Biochemist: The target is an HTH iclR-type domain-containing protein from Methanosarcina mazei.

Target sequence: MPVFEPKYTEDDFEKVLKNCCLCTIGYITKKVGCSRKTTETYLNKMLKDGKVTKIEVDEGQSHVWALMD

Starting antibody Fv, with heavy (HC) and light (LC) chains each numbered sequentially: VH: QVQLVESGGGLIQPGGSLRLSCAVSGFTISNKAMTWVRQAPGKGLEWVSVILTTGLTFYADSVVGRFTISRDNSKNTLYLQMNSLRAEDTAVYYCASIEFSSDDMLGFAYWGQGTLVTVSS VL: DIQMTQSPSTLSASVGDRVTITCRASQSIGDELAWYQQKPGKAPKLLIYDASILHSGVPSRFSGSGSGTEFTLTISSLQPDDFATYYCQQYVDVGRTTFGQGTKVDIK

The two are predicted to dock like this:
């Protein structure tokens, strides 16, 4: 039976956020080396699960992301 | 047409307090992250503090607990309250705006001309 | 904190020379780097953001390159107006940005 392993995991994003307390999705995407859509997918799931928060940094257009705890 | 004008600098003794002001025209300060940067005479730039659009604030280790960044949106004015001043706080203090686009930070785009704070016995 | 180290501290060059300034980060910052020009008695002026993107109104003789830990600012043909001090800045964390110590460019 083949075992499916995803190309990226939440740990890849957590590692980036541990090194930057308040960083943009653009930085996170470049640091992980994935697509912006992939970053959005993981961060939004982590947001829903209460693992991260997002903070507005301009009039609703851009945010920074941070680990909860 | 964008203009930032700092004021409130001057000569103060160690342990004293000053409040700096940064009057802004050409944009609404509540729509942008705003920052203070200082430069000691003959030295480089040192970031001091930032206030985000949400009102959250962050400080350099050298000033945390002594300085408070704030704004008055009705006056379109940014402030820096400086308490327990030390000789090493002597610098020209600049206010600046931070630009973001599409979830990227684009640097400090607009700067004032600075106000000199001298802390000396 | 991420430390930014510029080299050289000073340089002298003639009008028309190609000038290169280096900025090194103590850890990887991706491309989250800006360059500023500051003339005596004036506020800094943003030249480049995201390591390589010219800010609006900046002459095309300025260019930036690099990623990770090593970055360069290049002036392809130095002009009299380019006498200034140049600073790099990392901005990975919105709440903990740092500047390099500066590079002074003197025109002979």
């Amino acid at each position: 039976m083949p075992v499916f392993e995803p190309k990226y995991t939440e740990d890849d994003f957590e590692k980036v956020l541990k090194n930057c307390c308040l960083c943009t999705i653009g930085y996170i995407t470049k640091k992980v080396g994935c697509s912006r859509k992939t970053t959005e997918t993981y961060l939004n799931k982590m947001l829903k699960d209460g693992k991260v928060t997002k903070i507005e940094v301009d009039e609703g257009q851009s945010h920074v992301w941070a680990l909860m705890d | 047409q964008v203009q930032l004008v700092e004021s409130g600098g001057g000569l103060i003794q160690p342990g004293g307090s000053l409040r700096l002001s940064c009057a802004v025209s050409g944009f609404t300060i509540s729509n942008k992250a705003m920052t203070w940067v200082r430069q000691a005479p003959g030295k480089g730039l040192e970031w001091v503090s930032v206030i985000l659009t949400t009102g959250l604030t962050f400080y350099a280790d050298s000033v945390v607990g002594r300085f408070t960044i704030s704004r008055d949106n009705s006056k379109n004015t940014l402030y820096l309250q400086m308490n327990s001043l030390r000789a090493e706080d002597t610098a020209v203090y600049y206010c600046a705006s931070i630009e973001f686009s599409s979830d990227d930070m684009l640097g400090f785009a607009y700067w004032g001309q600075g106000t000199l704070v001298t802390v000396s016995s | 904190d991420i430390q930014m180290t510029q080299s050289p501290s000073t340089l002298s060059a003639s009008v028309g020379d190609r000038v290169t300034i280096t900025c090194r980060a103590s850890q990887s910052i991706g491309d989250e780097l800006a360059w500023y020009q500051q003339k005596p008695g004036k506020a800094p002026k943003l030249l480049i953001y995201d390591a390589s993107i010219l800010h609006s109104g900046v002459p095309s003789r300025f260019s930036g390159s690099g990623s990770g830990t090593e970055f360069t600012l290049t002036i392809s043909s130095l002009q009299p107006d380019d006498f200034a001090t140049y600073y790099c800045q990392q901005y990975v964390d919105v709440g903990r940005t740092t500047f390099g110590q500066g590079t002074k460019v003197d025109i002979k």

Structural biologist: Every structure and outcome here comes from prediction, not from measured affinity.

Biochemist: What do HC F58Y and HC S102E do to the starting design?

Structural biologist: The pair is predicted to be beneficial and becomes the incumbent, our best design so far. HC Y58 rests against target L22, as the phenylalanine does. In CDR-H3, HC E102 keeps the serine's backbone hydrogen bond to target R36. An acid may suit that basic neighbor, but the unchanged contacts don't reveal which substitution helps.

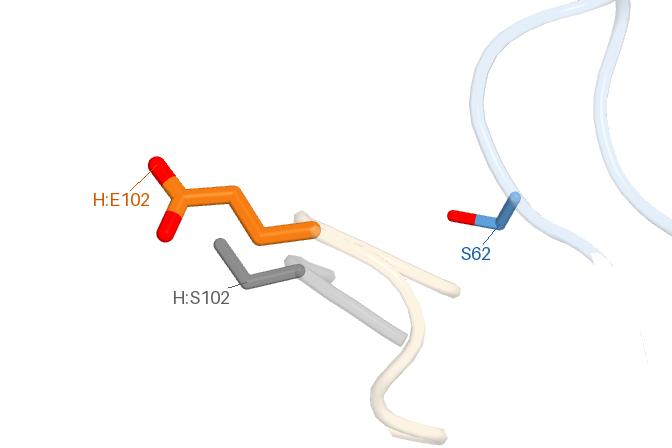
HC S102E beside target S62, with the old side chain gray, the new one orange and the target blue. These views use one predicted model apiece and draw its polar contacts as dashes; the text follows the consensus of the predictions, so the two can differ.

Biochemist: What about adding HC F100L and LC D93L?

Structural biologist: That is predicted to be severely deleterious, so the incumbent stays. In the incumbent, HC F100 lies against target V57, D58 and S62, while LC D93 touches target C21 and L22 and hydrogen-bonds to the C21 backbone. Leucine offers neither an aromatic face nor a polar side chain, but the mutant cannot be placed reliably, leaving the cause uncertain.

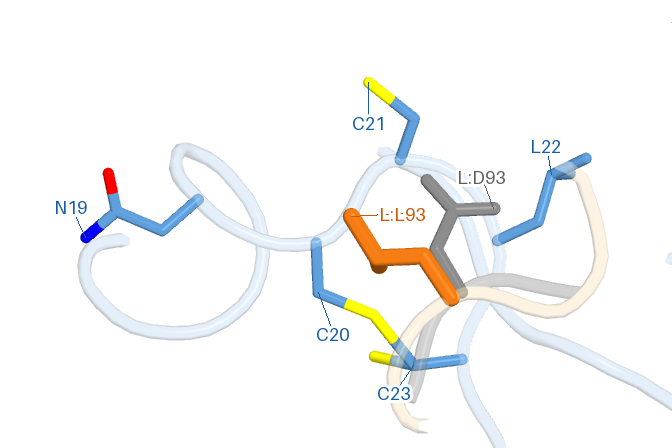
LC D93L laid onto the earlier design's pose, with target N19, C20, C21, L22 and C23.

Biochemist: And HC A33S with HC S101Q?

Structural biologist: This mutant is computed to be favorable and takes over as incumbent. In CDR-H1, alanine only grazes target V57, whereas HC S33 hydrogen-bonds to that strand residue's backbone. HC Q101, like the serine it replaces, hardly reaches target S62, and LC V92 loses contact with target C20. The new bonding is the likelier explanation, though neither substitution appears alone.

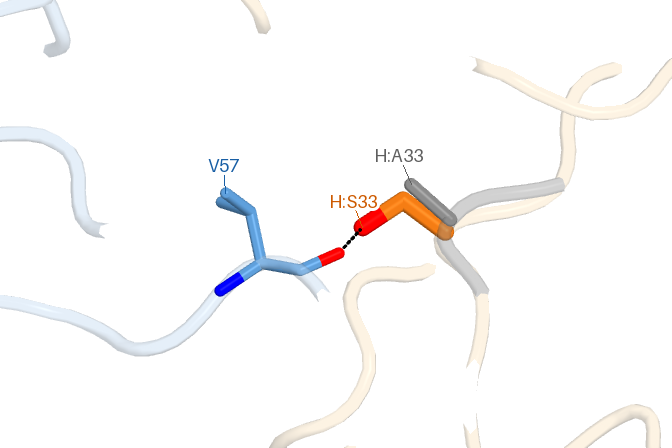
HC A33S with target V57.

Biochemist: How does the incumbent take HC S33M, L56M and F100I, plus LC I29F?

Structural biologist: They are predicted to be very harmful and are dropped. No trustworthy pose emerges. Methionine removes the HC S33 hydroxyl beside target V57, and isoleucine removes the HC F100 ring. HC L56 normally leans on target I55, and LC I29 just brushes target Y27. Any of these changes could spoil the fit.

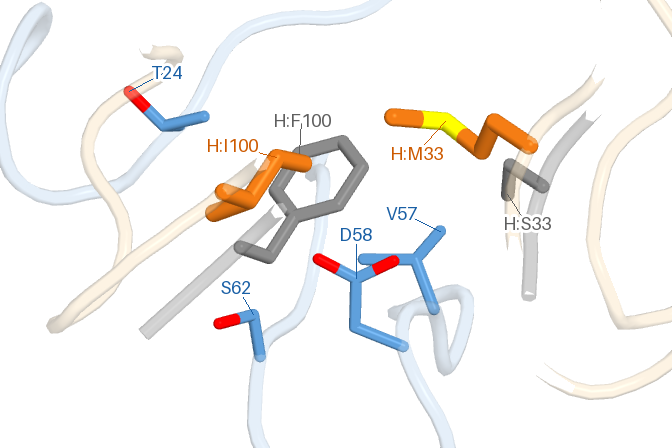
HC F100I and HC S33M with target T24, V57, D58 and S62.

Biochemist: What happens with HC E102G and LC G30S?

Structural biologist: The predicted effect is neutral, and the incumbent stands. HC G102 bonds through its backbone to target S62 instead of R36, and HC D103 shifts its hydrogen bonds from target S62 and H63 to T24 and G26. In CDR-L1, LC S30 settles against target Y27, which glycine scarcely meets. Gains and losses may cancel.

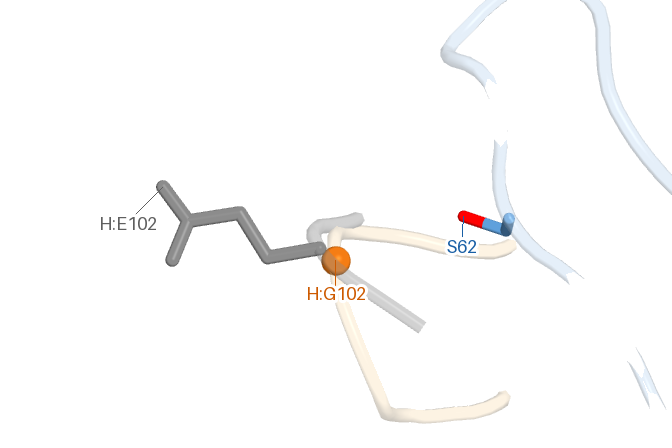
HC E102G with target S62.

Biochemist: Suppose LC G30S comes with HC Q101D instead?

Structural biologist: That is predicted to be harmless but no better, so it isn't kept. LC S30 again meets target Y27, while HC D101 stays as marginal to target S62 as the glutamine. LC D93 trades its contact and hydrogen bond with target C21 for contact with C20.

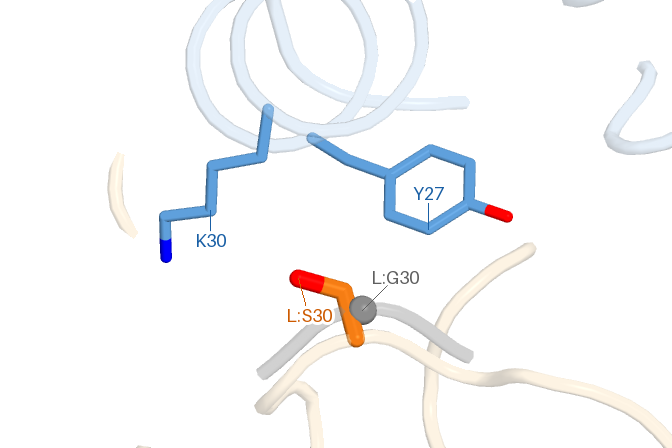
LC G30S with target Y27 and K30.

Biochemist: What about HC T53S with LC E32L, V92S and D93G?

Structural biologist: The set is computed to be strongly unfavorable and is discarded. HC S53 keeps the hydrogen bond to the target E56 backbone and adds one to that of D58, but loses the threonine's packing there. LC L32 and S92 still touch target Y27. LC G93 gives up the aspartate's hold on target C21 and L22. Smaller side chains may loosen the fit, and removing acids may matter near the target's lysine-bearing helix.

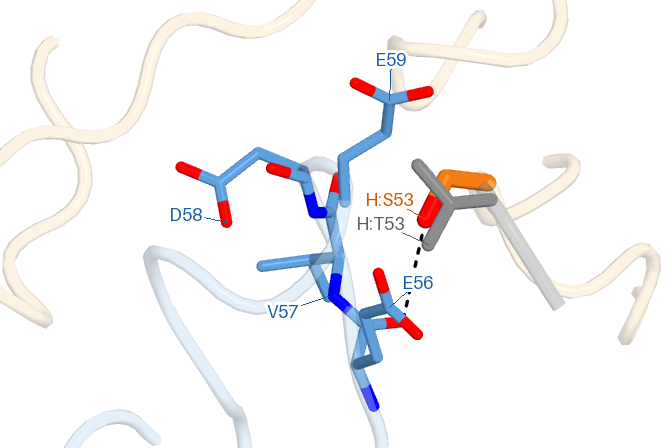
HC T53S with target E56, V57, D58 and E59.

Biochemist: And HC T54E with LC E32R, D93G and V94F?

Structural biologist: A large deleterious effect is predicted, with no dependable pose, and the incumbent remains. HC T54 sits against target E56, where another acid could be repelled. LC R32 would bring positive charge near target Y27 and K30, and LC G93 again removes the aspartate. LC V94 pairs backbones with target L22 and touches V64, where phenylalanine might be too bulky. These are only possibilities.

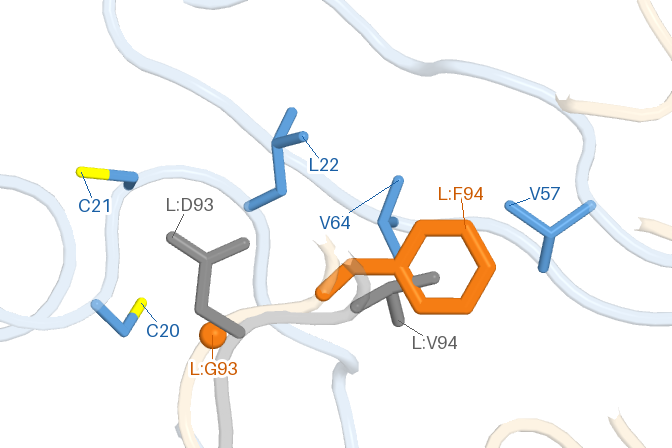
LC V94F and LC D93G with target C20, C21, L22, V57 and V64.

Biochemist: How about HC T54D and Y58K with LC S28I and D93T?

Structural biologist: Together they are predicted to be highly harmful and go no further. HC D54 largely withdraws from target E56, consistent with repulsion between acids. HC K58 still touches target L22 but sets a charge beside that hydrophobic residue. LC I28 loses the serine's hydrogen bond to target K31, and LC T93 bonds to the backbone of target C20 and L22 instead of C21. The blame can't be divided.

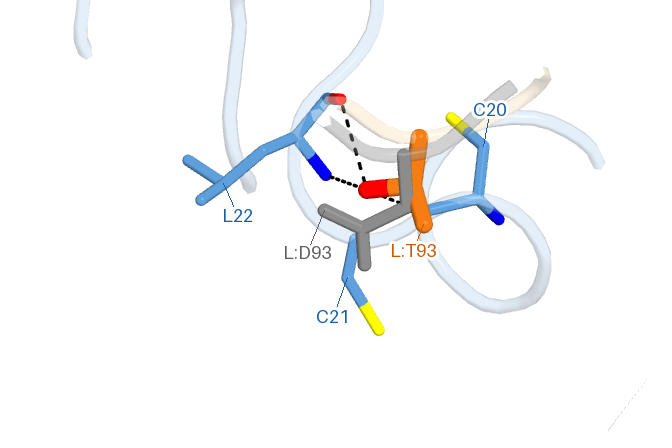
LC D93T with target C20, C21 and L22.

Biochemist: What do HC Q101D and F108L with LC G30S and Y91W give?

Structural biologist: This combination is predicted to be helpful and is the new incumbent. HC D101 now forms a backbone hydrogen bond to target S62, LC S30 meets target Y27, and HC K32 gains a salt bridge with target D58. HC D103 shifts toward target T24 and G26, while HC E102 loses its backbone bond to target R36 but holds it by a salt bridge.

HC Q101D with LC G30S is neutral by itself, so the difference lies with HC F108L, LC Y91W or both. Neither position steadily touches the target, before or after, so they may act by shaping the loops.

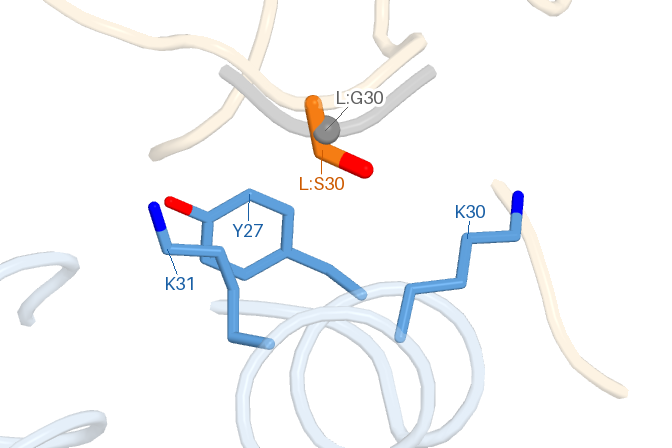
LC G30S with target Y27, K30 and K31.

Biochemist: What if that design takes HC S33A, Y58F, D101S and E102G?

Structural biologist: The result is computed to be heavily unfavorable, and the incumbent holds. HC A33 loses the hydrogen bond to target V57, HC S101 loses the one to S62, and HC G102 exchanges the R36 salt bridge for a backbone bond to S62. HC F58 still contacts target L22. The bridge between HC K32 and target D58 also disappears, suggesting that these polar contacts support one another.

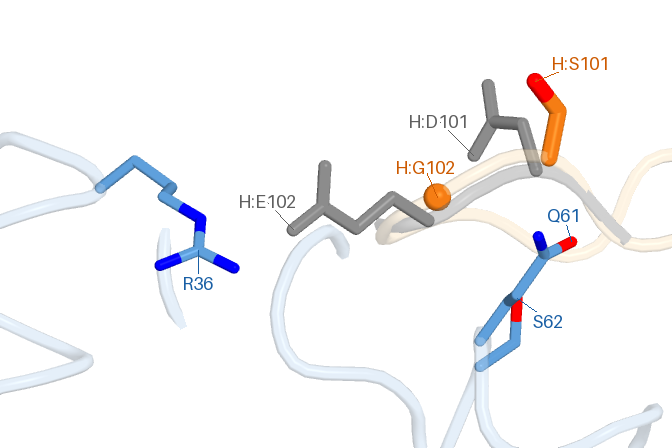
HC E102G and HC D101S with target R36, Q61 and S62.

Biochemist: And HC K32F with HC T53Y?

Structural biologist: They are predicted to be deleterious and are not adopted. HC F32 cannot replace the lysine's salt bridge with target D58. HC Y53 spreads across target E56 through E59 but forfeits the hydrogen bond to the E56 backbone, and HC L52 loses contact with target V57. This acidic stretch seems to prefer polar partners to extra aromatic surface.

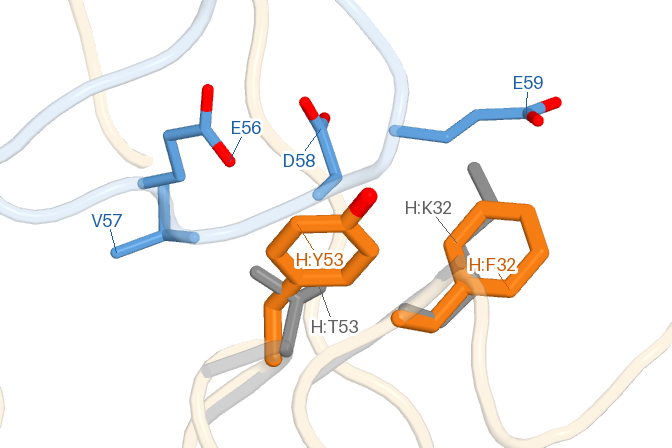
HC T53Y and HC K32F with target E56, V57, D58 and E59.

Biochemist: What about HC S33D and T53I with LC S30M and G95S?

Structural biologist: The prediction is that they are very harmful, so the incumbent is unchanged. The pose is too uncertain to read. The HC substitutions remove hydroxyls that bond to the backbone of target V57 and E56, and add an acid near an acidic strand. The LC substitutions enlarge residues beside target Y27 and L22, which could cause crowding.

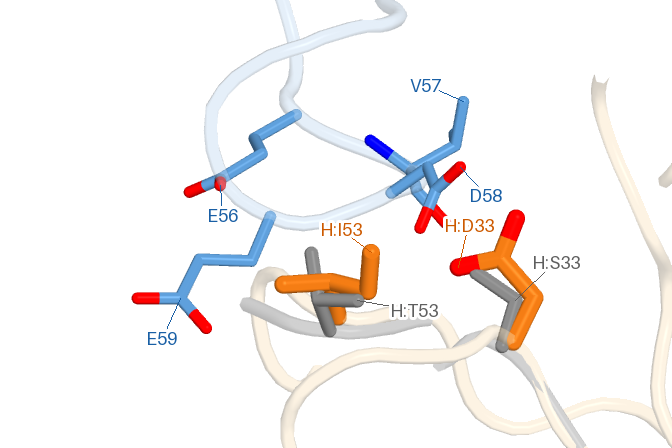
HC T53I and HC S33D laid onto the earlier design's pose, with target E56, V57, D58 and E59.

Biochemist: How do HC S33L and HC D103E fare?

Structural biologist: They are computed to be sharply unfavorable and are set aside. HC L33 touches target V57 without the serine's hydrogen bond. The longer HC E103 keeps target I25 and G26 and reaches S62 and H63, but gives up the aspartate's salt bridge with R36 and backbone bond to T24. Keeping the charge may not suffice, though the leucine could also account for the loss.

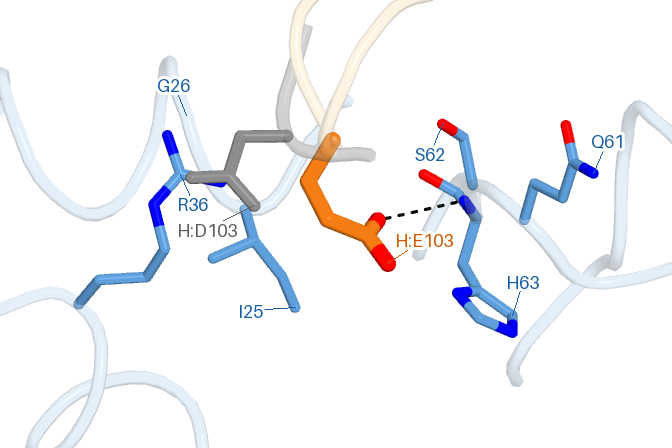
HC D103E with target I25, G26, R36, Q61, S62 and H63.

Biochemist: And HC S33D with HC E102R?

Structural biologist: This pair is predicted to be strongly deleterious and isn't retained. HC R102 replaces the salt bridge to target R36 with a nearby like charge. HC D33 bonds to the backbone of target D58 instead of V57, while HC N31 and T53 lose their hydrogen bonds to target E59 and E56. Charge mismatch at either site is a plausible cause.

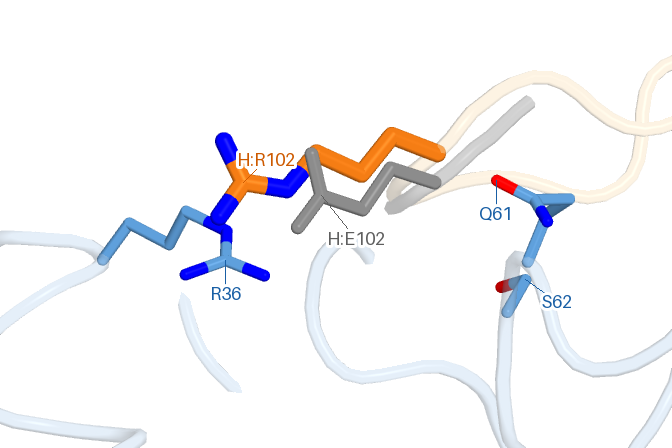
HC E102R with target R36, Q61 and S62.

Biochemist: Which design comes out best?

Structural biologist: The one carrying HC A33S, F58Y, S101D, S102E and F108L with LC G30S and Y91W. It is predicted to be far better than the start, with a confidently modelled interface.

Its sequence: VH: QVQLVESGGGLIQPGGSLRLSCAVSGFTISNKSMTWVRQAPGKGLEWVSVILTTGLTYYADSVVGRFTISRDNSKNTLYLQMNSLRAEDTAVYYCASIEFDEDDMLGLAYWGQGTLVTVSS VL: DIQMTQSPSTLSASVGDRVTITCRASQSISDELAWYQQKPGKAPKLLIYDASILHSGVPSRFSGSGSGTEFTLTISSLQPDDFATYYCQQWVDVGRTTFGQGTKVDIK

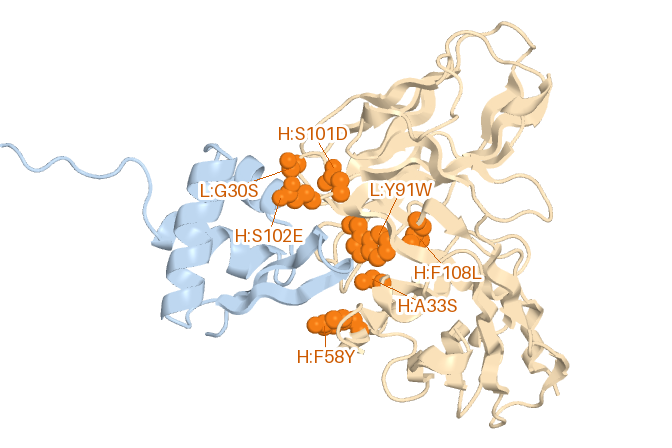
The whole final complex, with the target pale blue, the binder pale orange and side chains that differ from the start as orange spheres.

Biochemist: So what does this target want from a binder?

Structural biologist: Along the target's acidic E56 to E59 stretch, the predictions favor small hydrogen-bonding residues at HC N31, S33 and T53, and a positive HC K32 opposite target D58. Target R36 and K30 call for acids: HC E102 and D103 for the arginine, and HC D104 with LC D31 and E32 for the lysine. Hydrophobic contact comes from HC L52 and F100 at target V57, HC L56 at I55, HC Y58 and LC V94 at L22, and LC V92 at Y27. HC L108 and LC W91 are worth keeping together as possible loop supports.

The predictions disfavor bulk at HC 33 and 53, acids at HC 33 and 54, a positive charge facing target R36, and replacing HC F100, HC D103 or LC D93. Each of those warnings comes from combined substitutions, so no single one is established alone.